Designing a helical binder against a DinB-like protein

The surface this binder covers is mostly a long helix near the C-terminus of the target, a DinB-like domain-containing protein from Bacillales, together with its N-terminal helix and neighboring loops. All structures and outcomes here are computed: the effect of each substitution is inferred from a modelled interface, with nothing measured.

Target: MNAFFYKQFEITRGQLLQEVGGISSDIVDVQPEGFNNTIHWHVGHVLTVTEQFLFGFPKASTHLPEEYLQLFGNGTKPADWSGEVPSVEELVLQLKDQLVRMKDISDDFLAQPLAQPFHGLQTHGELASLSLSHESNHLGQLHAIKLVATRTGLHK

Starting binder: SSEERFFRLLQLMNQFMRAVAEALALAIIDKLDDDDDDDDDDDDDDDETEELEEELKGLSLEELEEIMDGMEEMQIAMFKAAMAAAQ

Co-folded model of the target and the binder:
């Protein structure tokens, strides 16, 4: 990945990690009225979808547990969770590791066509750029939930 | 360059989407705090010193919620528009 492109992922991931840093465990699973998800879900969703888009799309990556797709993938919600769910702390460590792994994605790979176009996108580089925008979108939603959950948290 | 212009457009798009999400959060907080306040009239208070962009001005809580429900589709559509505009 060229330095300019990697820098965009580094900036966006840094903002996400800063936003999540220091969030009390009391509010990560609060689903405020008006929102469909929780901070916990958004953290897992960014990790899981970024992994799908950047690391061998459309093949499933083996780097993350398979159950993450059922916990955090598109169309999932916290209300349907059963069994063990990884902590936000664990997901943050995996987000940091994922950013490091992005450096090893070659420019030659990013230039390769997708096996099938995805929403009209033709190359892995275009899909990686969509993934960057996807992360920023969920960062904004996560920030919004944090504002409401902090205002209405159990300690208020 | 085309690449730099593209990422600038993405940044503007991301700022807009974050502003919509924040406007929703503030509208919800305002509604929750209105046990002593009149209906939705806090818009002209000190909180309005952080003016929303023209697109967000006058949107109701329900309109903001509808935009948020379609956010994934909107993100993809705006991304493709930014790609086309950067060419």
């Amino acid at each position: 990945m060229n330095a300019f492109f990697y820098k965009q992922f580094e900036i966006t991931r840094g903002q996400l990690l800063q936003e999540v840093g220091g969030i009390s465990s009391d509010i990560v699973d609060v689903q405020p009225e008006g929102f469909n998800n929780t901070i916990h879900w958004h953290v897992g969703h960014v990790l899981t979808v970024t992994e799908q888009f950047l690391f061998g799309f459309p093949k499933a990556s083996t780097h993350l547990p398979e159950e993450y797709l059922q916990l955090f993938g598109n169309g999932t919600k916290p209300a349907d969770w059963s069994g063990e769910v990884p902590s936000v702390e664990e997901l943050v460590l995996q987000l940091k590791d994922q950013l490091v792994r992005m450096k090893d994605i070659s420019d030659d790979f990013l230039a390769q066509p997708l096996a099938q176009p995805f929403h009209g996108l033709q190359t892995h580089g275009e899909l990686a750029s969509l993934s960057l925008s996807h992360e920023s979108n969920h960062l904004g939603q996560l920030h919004a939930i944090k504002l409401v959950a902090t205002r209405t948290g159990l300690h208020k | 360059s085309s690449e730099e212009r593209f990422f600038r457009l993405l940044q503007l798009m991301n700022q807009f989407m974050r502003a919509v999400a924040e406007a929703l959060a503030l509208a919800i907080i305002d509604k929750l705090d209105d046990d002593d306040d009149d209906d939705d009239d806090d818009d002209d208070d000190d909180d309005e010193t952080e003016e929303l962009e023209e697109e967000l001005k006058g949107l109701s809580l329900e309109e903001l919620e509808e935009i948020m429900d379609g956010m994934e589709e909107m993100q993809i559509a705006m991304f493709k528009a930014a790609m086309a505009a950067a060419q």

The 87-residue binder lays its first and third helices along this surface. It serves as the current lead until a mutant outperforms it.

Is A25G/I29E tolerated without loss of affinity?

Prediction: No, much affinity is lost, and no reliable complex forms in the model. In the binder's first helix, Ala25 rests on target Ala144 and Leu147, and Ile29 on Leu147, Val148 and Arg151. Glycine can loosen a helix and glutamate brings charge to a mostly nonpolar patch, so either could be responsible.

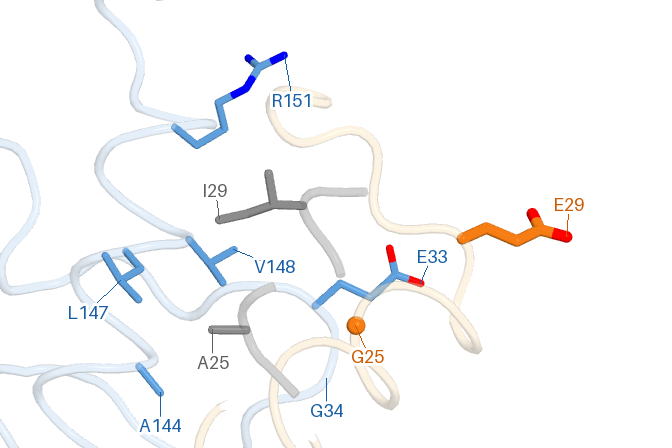
A25G/I29E near target Ala144, Leu147, Val148 and Arg151, with old side chains gray, new ones orange and target residues blue. Only one of the repeated predictions is pictured each time, with dashes for its possible hydrogen bonds; the text goes by what most predictions agree on, which may be fewer bonds.

Could F7Y weaken the interaction with the target?

Prediction: Yes, it likely does. Binder Phe7, early in the first helix, nestles among target Phe4, Phe5, Gln8 and Leu132. Tyrosine instead hydrogen-bonds to target Ser129, and the binder docks differently. The new bond apparently cannot repay the lost aromatic packing.

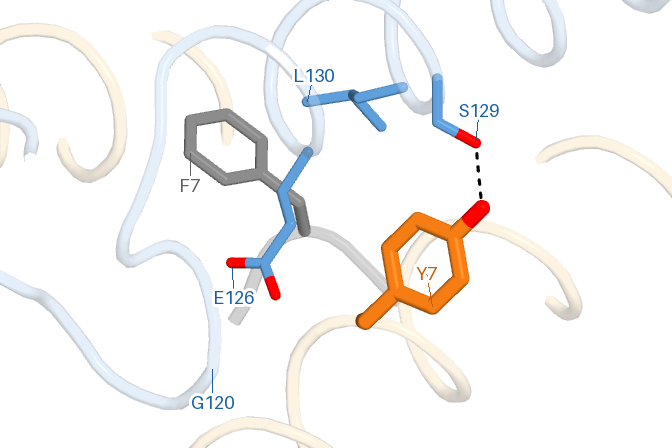
F7Y with target Glu126, Ser129 and Leu130.

How does A21T/L24W compare with the current lead?

Prediction: It probably falls far short, with no dependable placement. In the first helix, binder Ala21 grazes target Gly140, Gln141 and Ala144, while Leu24 meets Phe35. Both replacements are larger, which suggests crowding.

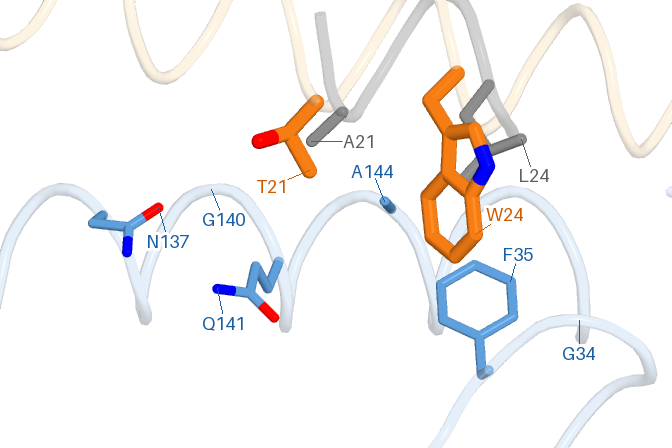
A21T/L24W beside target Phe35, Gly140, Gln141 and Ala144.

Is binding lower or higher after R18Q?

Prediction: Higher, and this mutant becomes the lead. Midway along the first helix, binder Arg18 lies against target Gly140. Glutamine keeps that contact and adds a hydrogen bond to the backbone of target Ser136, so a shorter, neutral side chain seems to fit better. Binder Met68 and Met71 also gain contacts, while Met17 and Leu24 lose some.

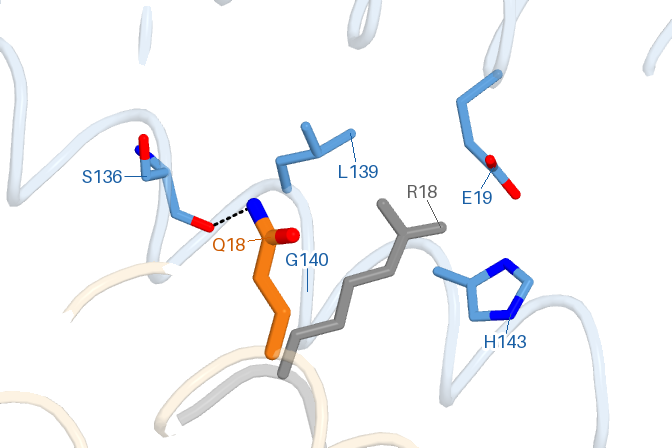
R18Q with target Ser136, Leu139 and Gly140.

Is L61I/E72D a gain or a loss for binding?

Prediction: Seemingly a loss. In the third helix, binder Leu61 touches target Glu33, and Glu72 hydrogen-bonds to His45, His134 and His138. Isoleucine makes no lasting contact, and the shorter aspartate only brushes target Asn137. Binder Met71 also loses its hold on the target.

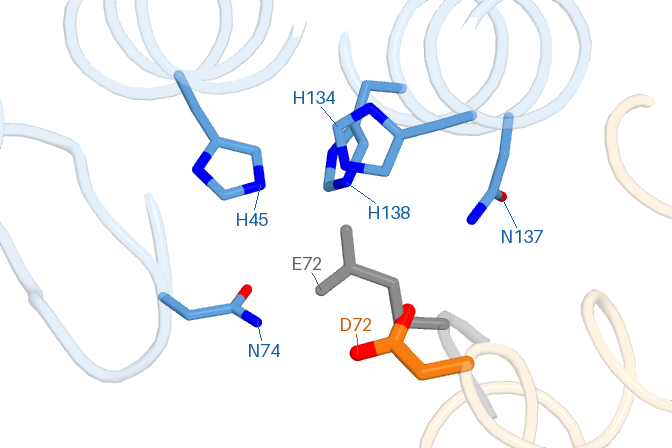
E72D among target His45, His134, Asn137 and His138.

If the current lead acquires E22Q/D69S/F79I, which way does binding move?

Prediction: Sharply downward, most likely, with no credible docking. Binder Glu22 in the first helix touches target His143. In the third, Asp69 hydrogen-bonds to target Asn36, and Phe79 covers Leu121, Ser129 and Leu130. Losing that broad ring may be costly, but the three effects cannot be separated.

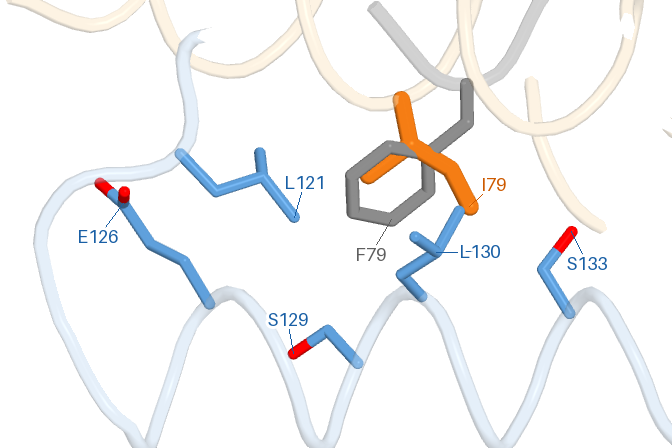
F79I near target Leu121, Ser129 and Leu130.

Can the lead take K80R/M83Q without losing affinity?

Prediction: No, affinity drops steeply. Late in the third helix, binder Lys80 leans on target His119, and Met83 on Leu121 and Glu126. Arginine bonds to the backbone of target Gly120 and forms a salt bridge with Glu126, but glutamine finds no steady partner. The binder shifts and sheds first-helix contacts, which may outweigh the new bonds.

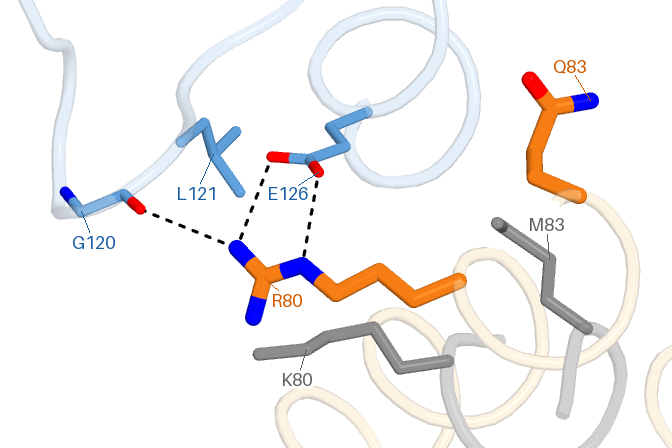
K80R/M83Q with target Gly120, Leu121 and Glu126.

Might F7M/N14H/Q75L weaken the interaction?

Prediction: Yes, probably severely, as the model cannot place the binder with confidence. Binder Phe7 contacts target Phe4 and Phe5, Asn14 hydrogen-bonds to Ser133 and Ser136, and Gln75 reaches from the third helix to bond with Ser133. An aromatic contact and both partners of that serine change at once, leaving the cause open.

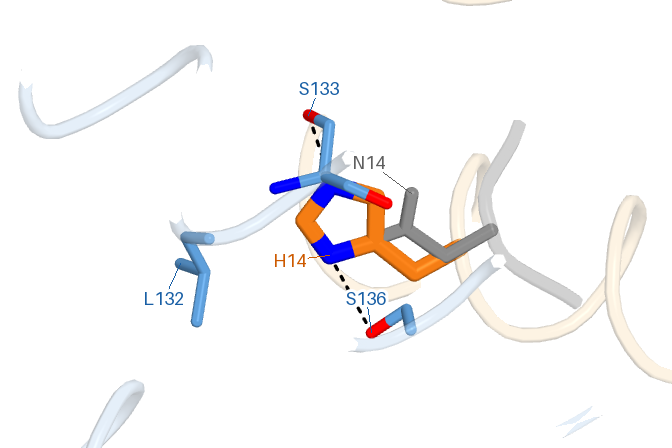
N14H beside target Leu132, Ser133 and Ser136.

How does E72D alone measure up to the current lead?

Prediction: It probably does far worse. One carbon shorter than glutamate, the binder's aspartate gives up the bonds to target His45, His134 and His138 and only skims Asn137 and His138. In this setting it seems to lack the reach. The contacts do not explain why the loss is milder alongside L61I.

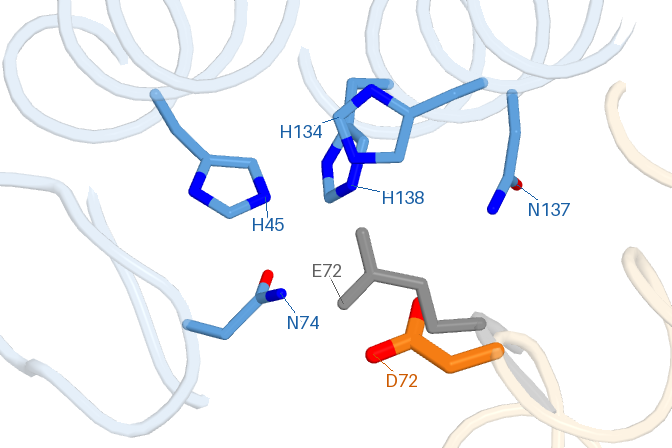
E72D with target His45, His134, Asn137 and His138.

Does M68E/E72Q/K80Q lower or raise binding?

Prediction: It raises it, giving a new lead. Along the binder's third helix, Glu68 keeps methionine's contact with target Phe35 but not Gln141. Gln72 trades the histidine bonds for one to target Asn74, and Gln80 bonds to the backbone of His119, where lysine only rested. No single substitution can be credited, but the bonds to the histidine cluster appear dispensable.

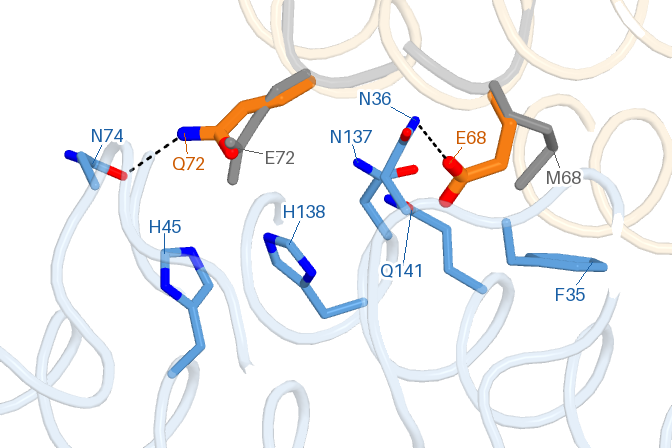
M68E/E72Q near target Phe35, His45, Asn74 and Gln141.

Would you count D69T/M71H as a gain or a loss?

Prediction: Seemingly a heavy loss, with no trustworthy complex. In the third helix, binder Asp69 hydrogen-bonds to target Asn36, and Met71 lies on Gln141. Branched threonine may miss the bond, or the rigid histidine ring may fit less easily than methionine.

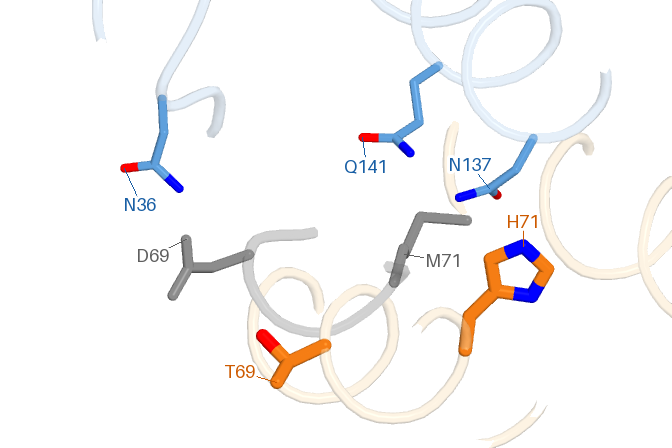
D69T/M71H with target Asn36, Asn137 and Gln141.

Suppose the lead acquires F7W/E68M: where does binding go?

Prediction: Far downward, most likely, and the docking becomes uncertain. Binder Phe7 sits against target Phe4, Phe5 and Leu132, and Glu68 against Phe35. Since methionine at 68 served in earlier leads, suspicion falls on bulky tryptophan, though neither is tested alone.

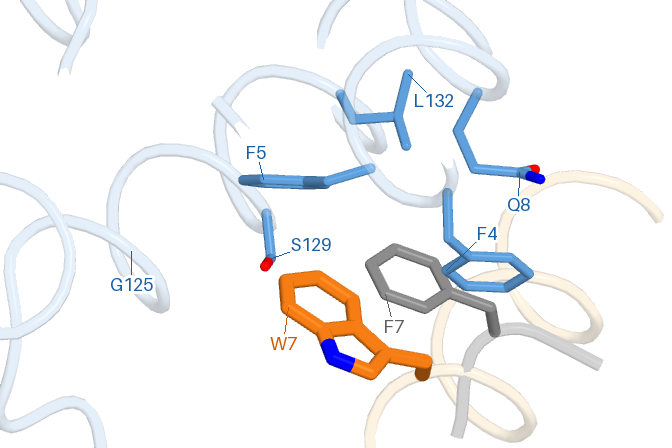
F7W among target Phe4, Phe5, Gln8 and Leu132.

Is affinity preserved with D38K/F79M/M83E?

Prediction: No, it falls greatly, and no convincing arrangement emerges. Binder Asp38, in a loop, has no regular target contact, whereas Phe79 and Met83 together cover target Leu121. The mutant removes a ring from that patch and puts a negative charge near target Glu126, both plausible liabilities.

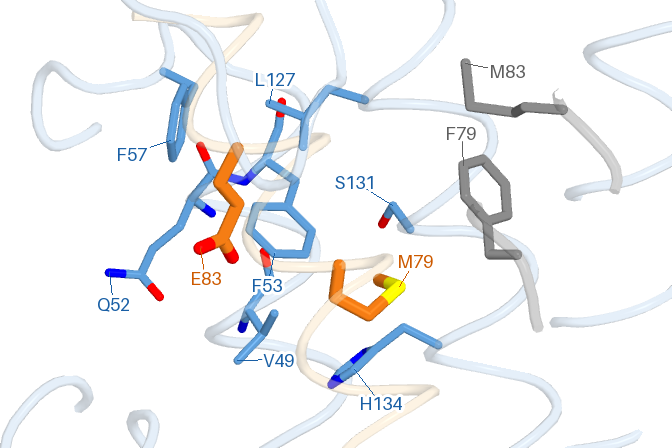
F79M/M83E, drawn with target Phe53, Leu127, Ser131 and His134.

Could E4V/M71Y loosen the binder's grip?

Prediction: Yes, likely by a lot, leaving its position unresolved. Binder Glu4, at the start of the first helix, makes no consistent contact in this lead, while Met71 meets target Gln141. As with histidine, a ring at 71 may be awkward, but valine's part is unknown.

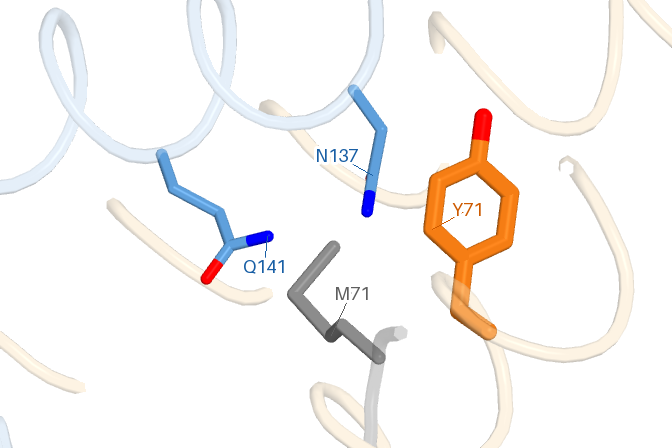
M71Y beside target Asn137 and Gln141.

How does Q75M fare against the current lead?

Prediction: It probably underperforms by a wide margin. Binder Gln75 hydrogen-bonds to target Ser133 and also touches Asn137. Methionine keeps only a packing contact with Ser133, and binder Phe6 leaves target Ser129. Here a hydrogen bond seems to be surrendered for nothing in return.

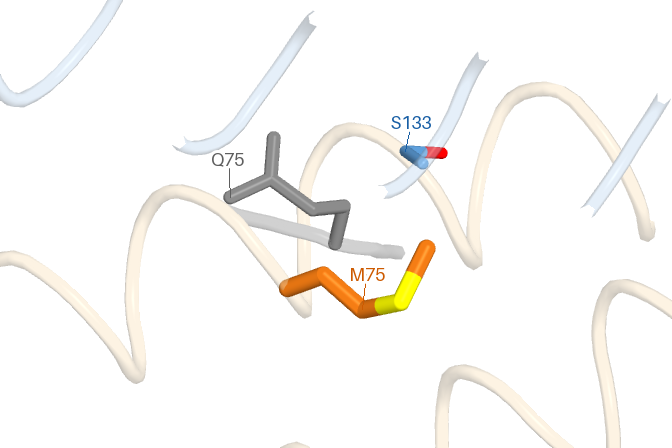
Q75M with target Ser133.

Is binding weaker or stronger after D33N/E68M/M71Q?

Prediction: Much weaker, with no well-defined complex. Binder Asp33, just past the first helix, lightly touches target Arg151 and His155, Glu68 meets Phe35, and Met71 meets Gln141. Every mutant replacing Met71 fares badly, though always with other substitutions, and lost attraction to Arg151 could also matter.

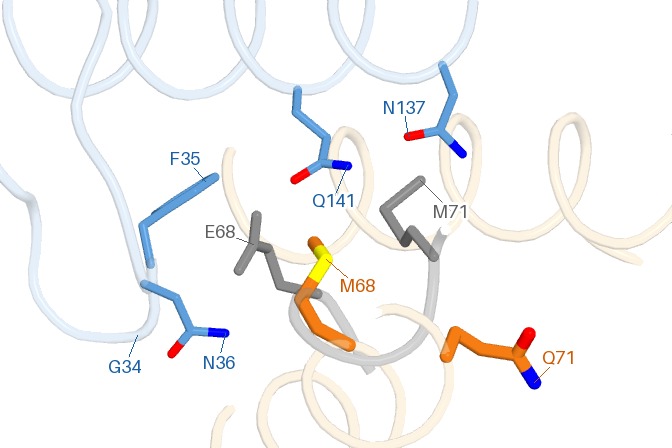
E68M/M71Q near target Phe35, Asn36 and Gln141.

Does Q72D/Q75M amount to a gain or a loss?

Prediction: Seemingly a gain, and it takes over as lead. Binder position 72 leaves target Asn74, with aspartate bonding to Asn137 and His138. One turn along, Met75 loses glutamine's bond to target Ser133 but spreads across Leu130, Ser133, His134 and Asn137. Methionine alone hurts this same lead, so Asp72 makes the difference, perhaps by letting it settle. Aspartate also does poorly in an earlier lead carrying Gln75, which suggests the two work as a pair.

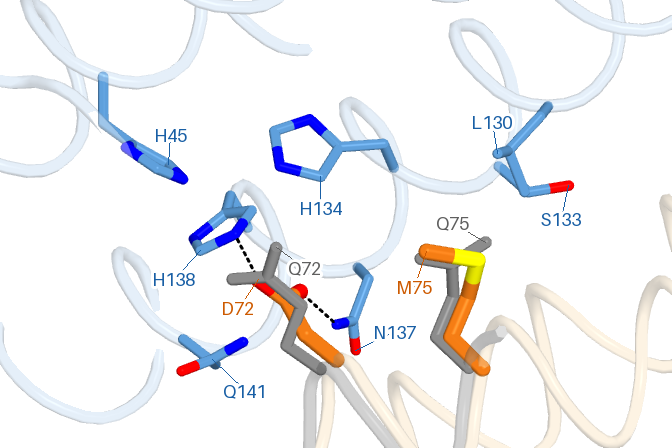
Q72D/Q75M with target Leu130, Ser133, His134, Asn137 and His138.

If the lead gains I29T, in which direction does binding move?

Prediction: Downward, most likely. Binder Ile29 lies on target Leu147 and Val148, whereas threonine scarcely reaches Val148. Binder Ala25 and Ile28 also lose contacts there, suggesting that a smaller, more polar residue loosens this whole end of the helix.

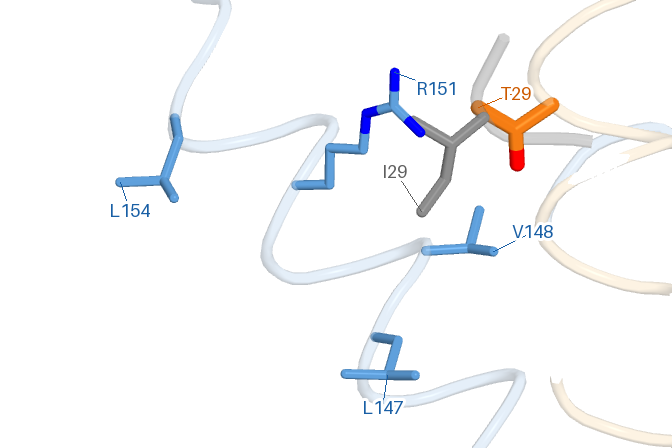
I29T beside target Leu147, Val148 and Arg151.

The best design overall carries R18Q/M68E/E72D/Q75M/K80Q relative to the start. It has a confidently modelled interface and is predicted to bind far better than the starting binder.

Final binder: SSEERFFRLLQLMNQFMQAVAEALALAIIDKLDDDDDDDDDDDDDDDETEELEEELKGLSLEELEEIEDGMDEMMIAMFQAAMAAAQ

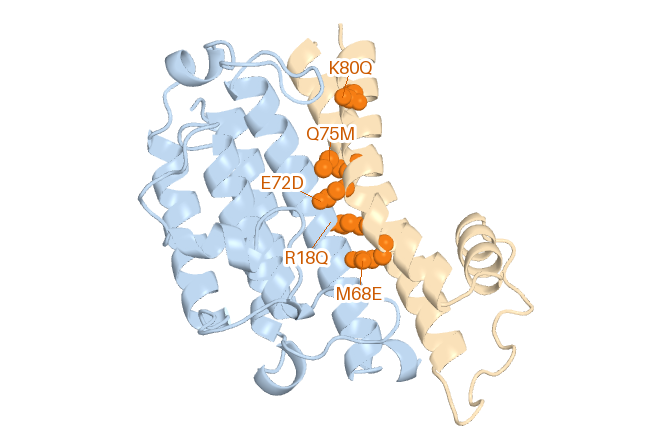
The final complex, with the target pale blue, the binder pale orange and side chains that differ from the start as orange spheres.

Against this target, the predictions favor nonpolar packing at both ends of the interface. Binder Phe7 suits target Phe4 and Phe5, Phe79 and Met83 cover target Leu121, and Ala25, Ile28 and Ile29 fit the patch of target Ala144, Leu147 and Val148. Single substitutions support Phe7 and Ile29, while evidence for the rest comes from contacts or combined changes.

In between, they favor modestly sized polar side chains: binder Asn14 and Gln18 bonding to target Ser133 and Ser136, Asp69 to Asn36, and Gln80 to the backbone of His119. Binder Asp72 and Met75 are best taken together against target Leu130 through His138, with flexible Met71 kept beside Gln141. The predictions discourage polar residues at binder position 29, a hydroxyl on the ring at 7 and, less certainly, extra bulk at 7, 21, 24 or 71. They also warn against trading established packing for a new hydrogen bond or salt bridge that displaces the binder.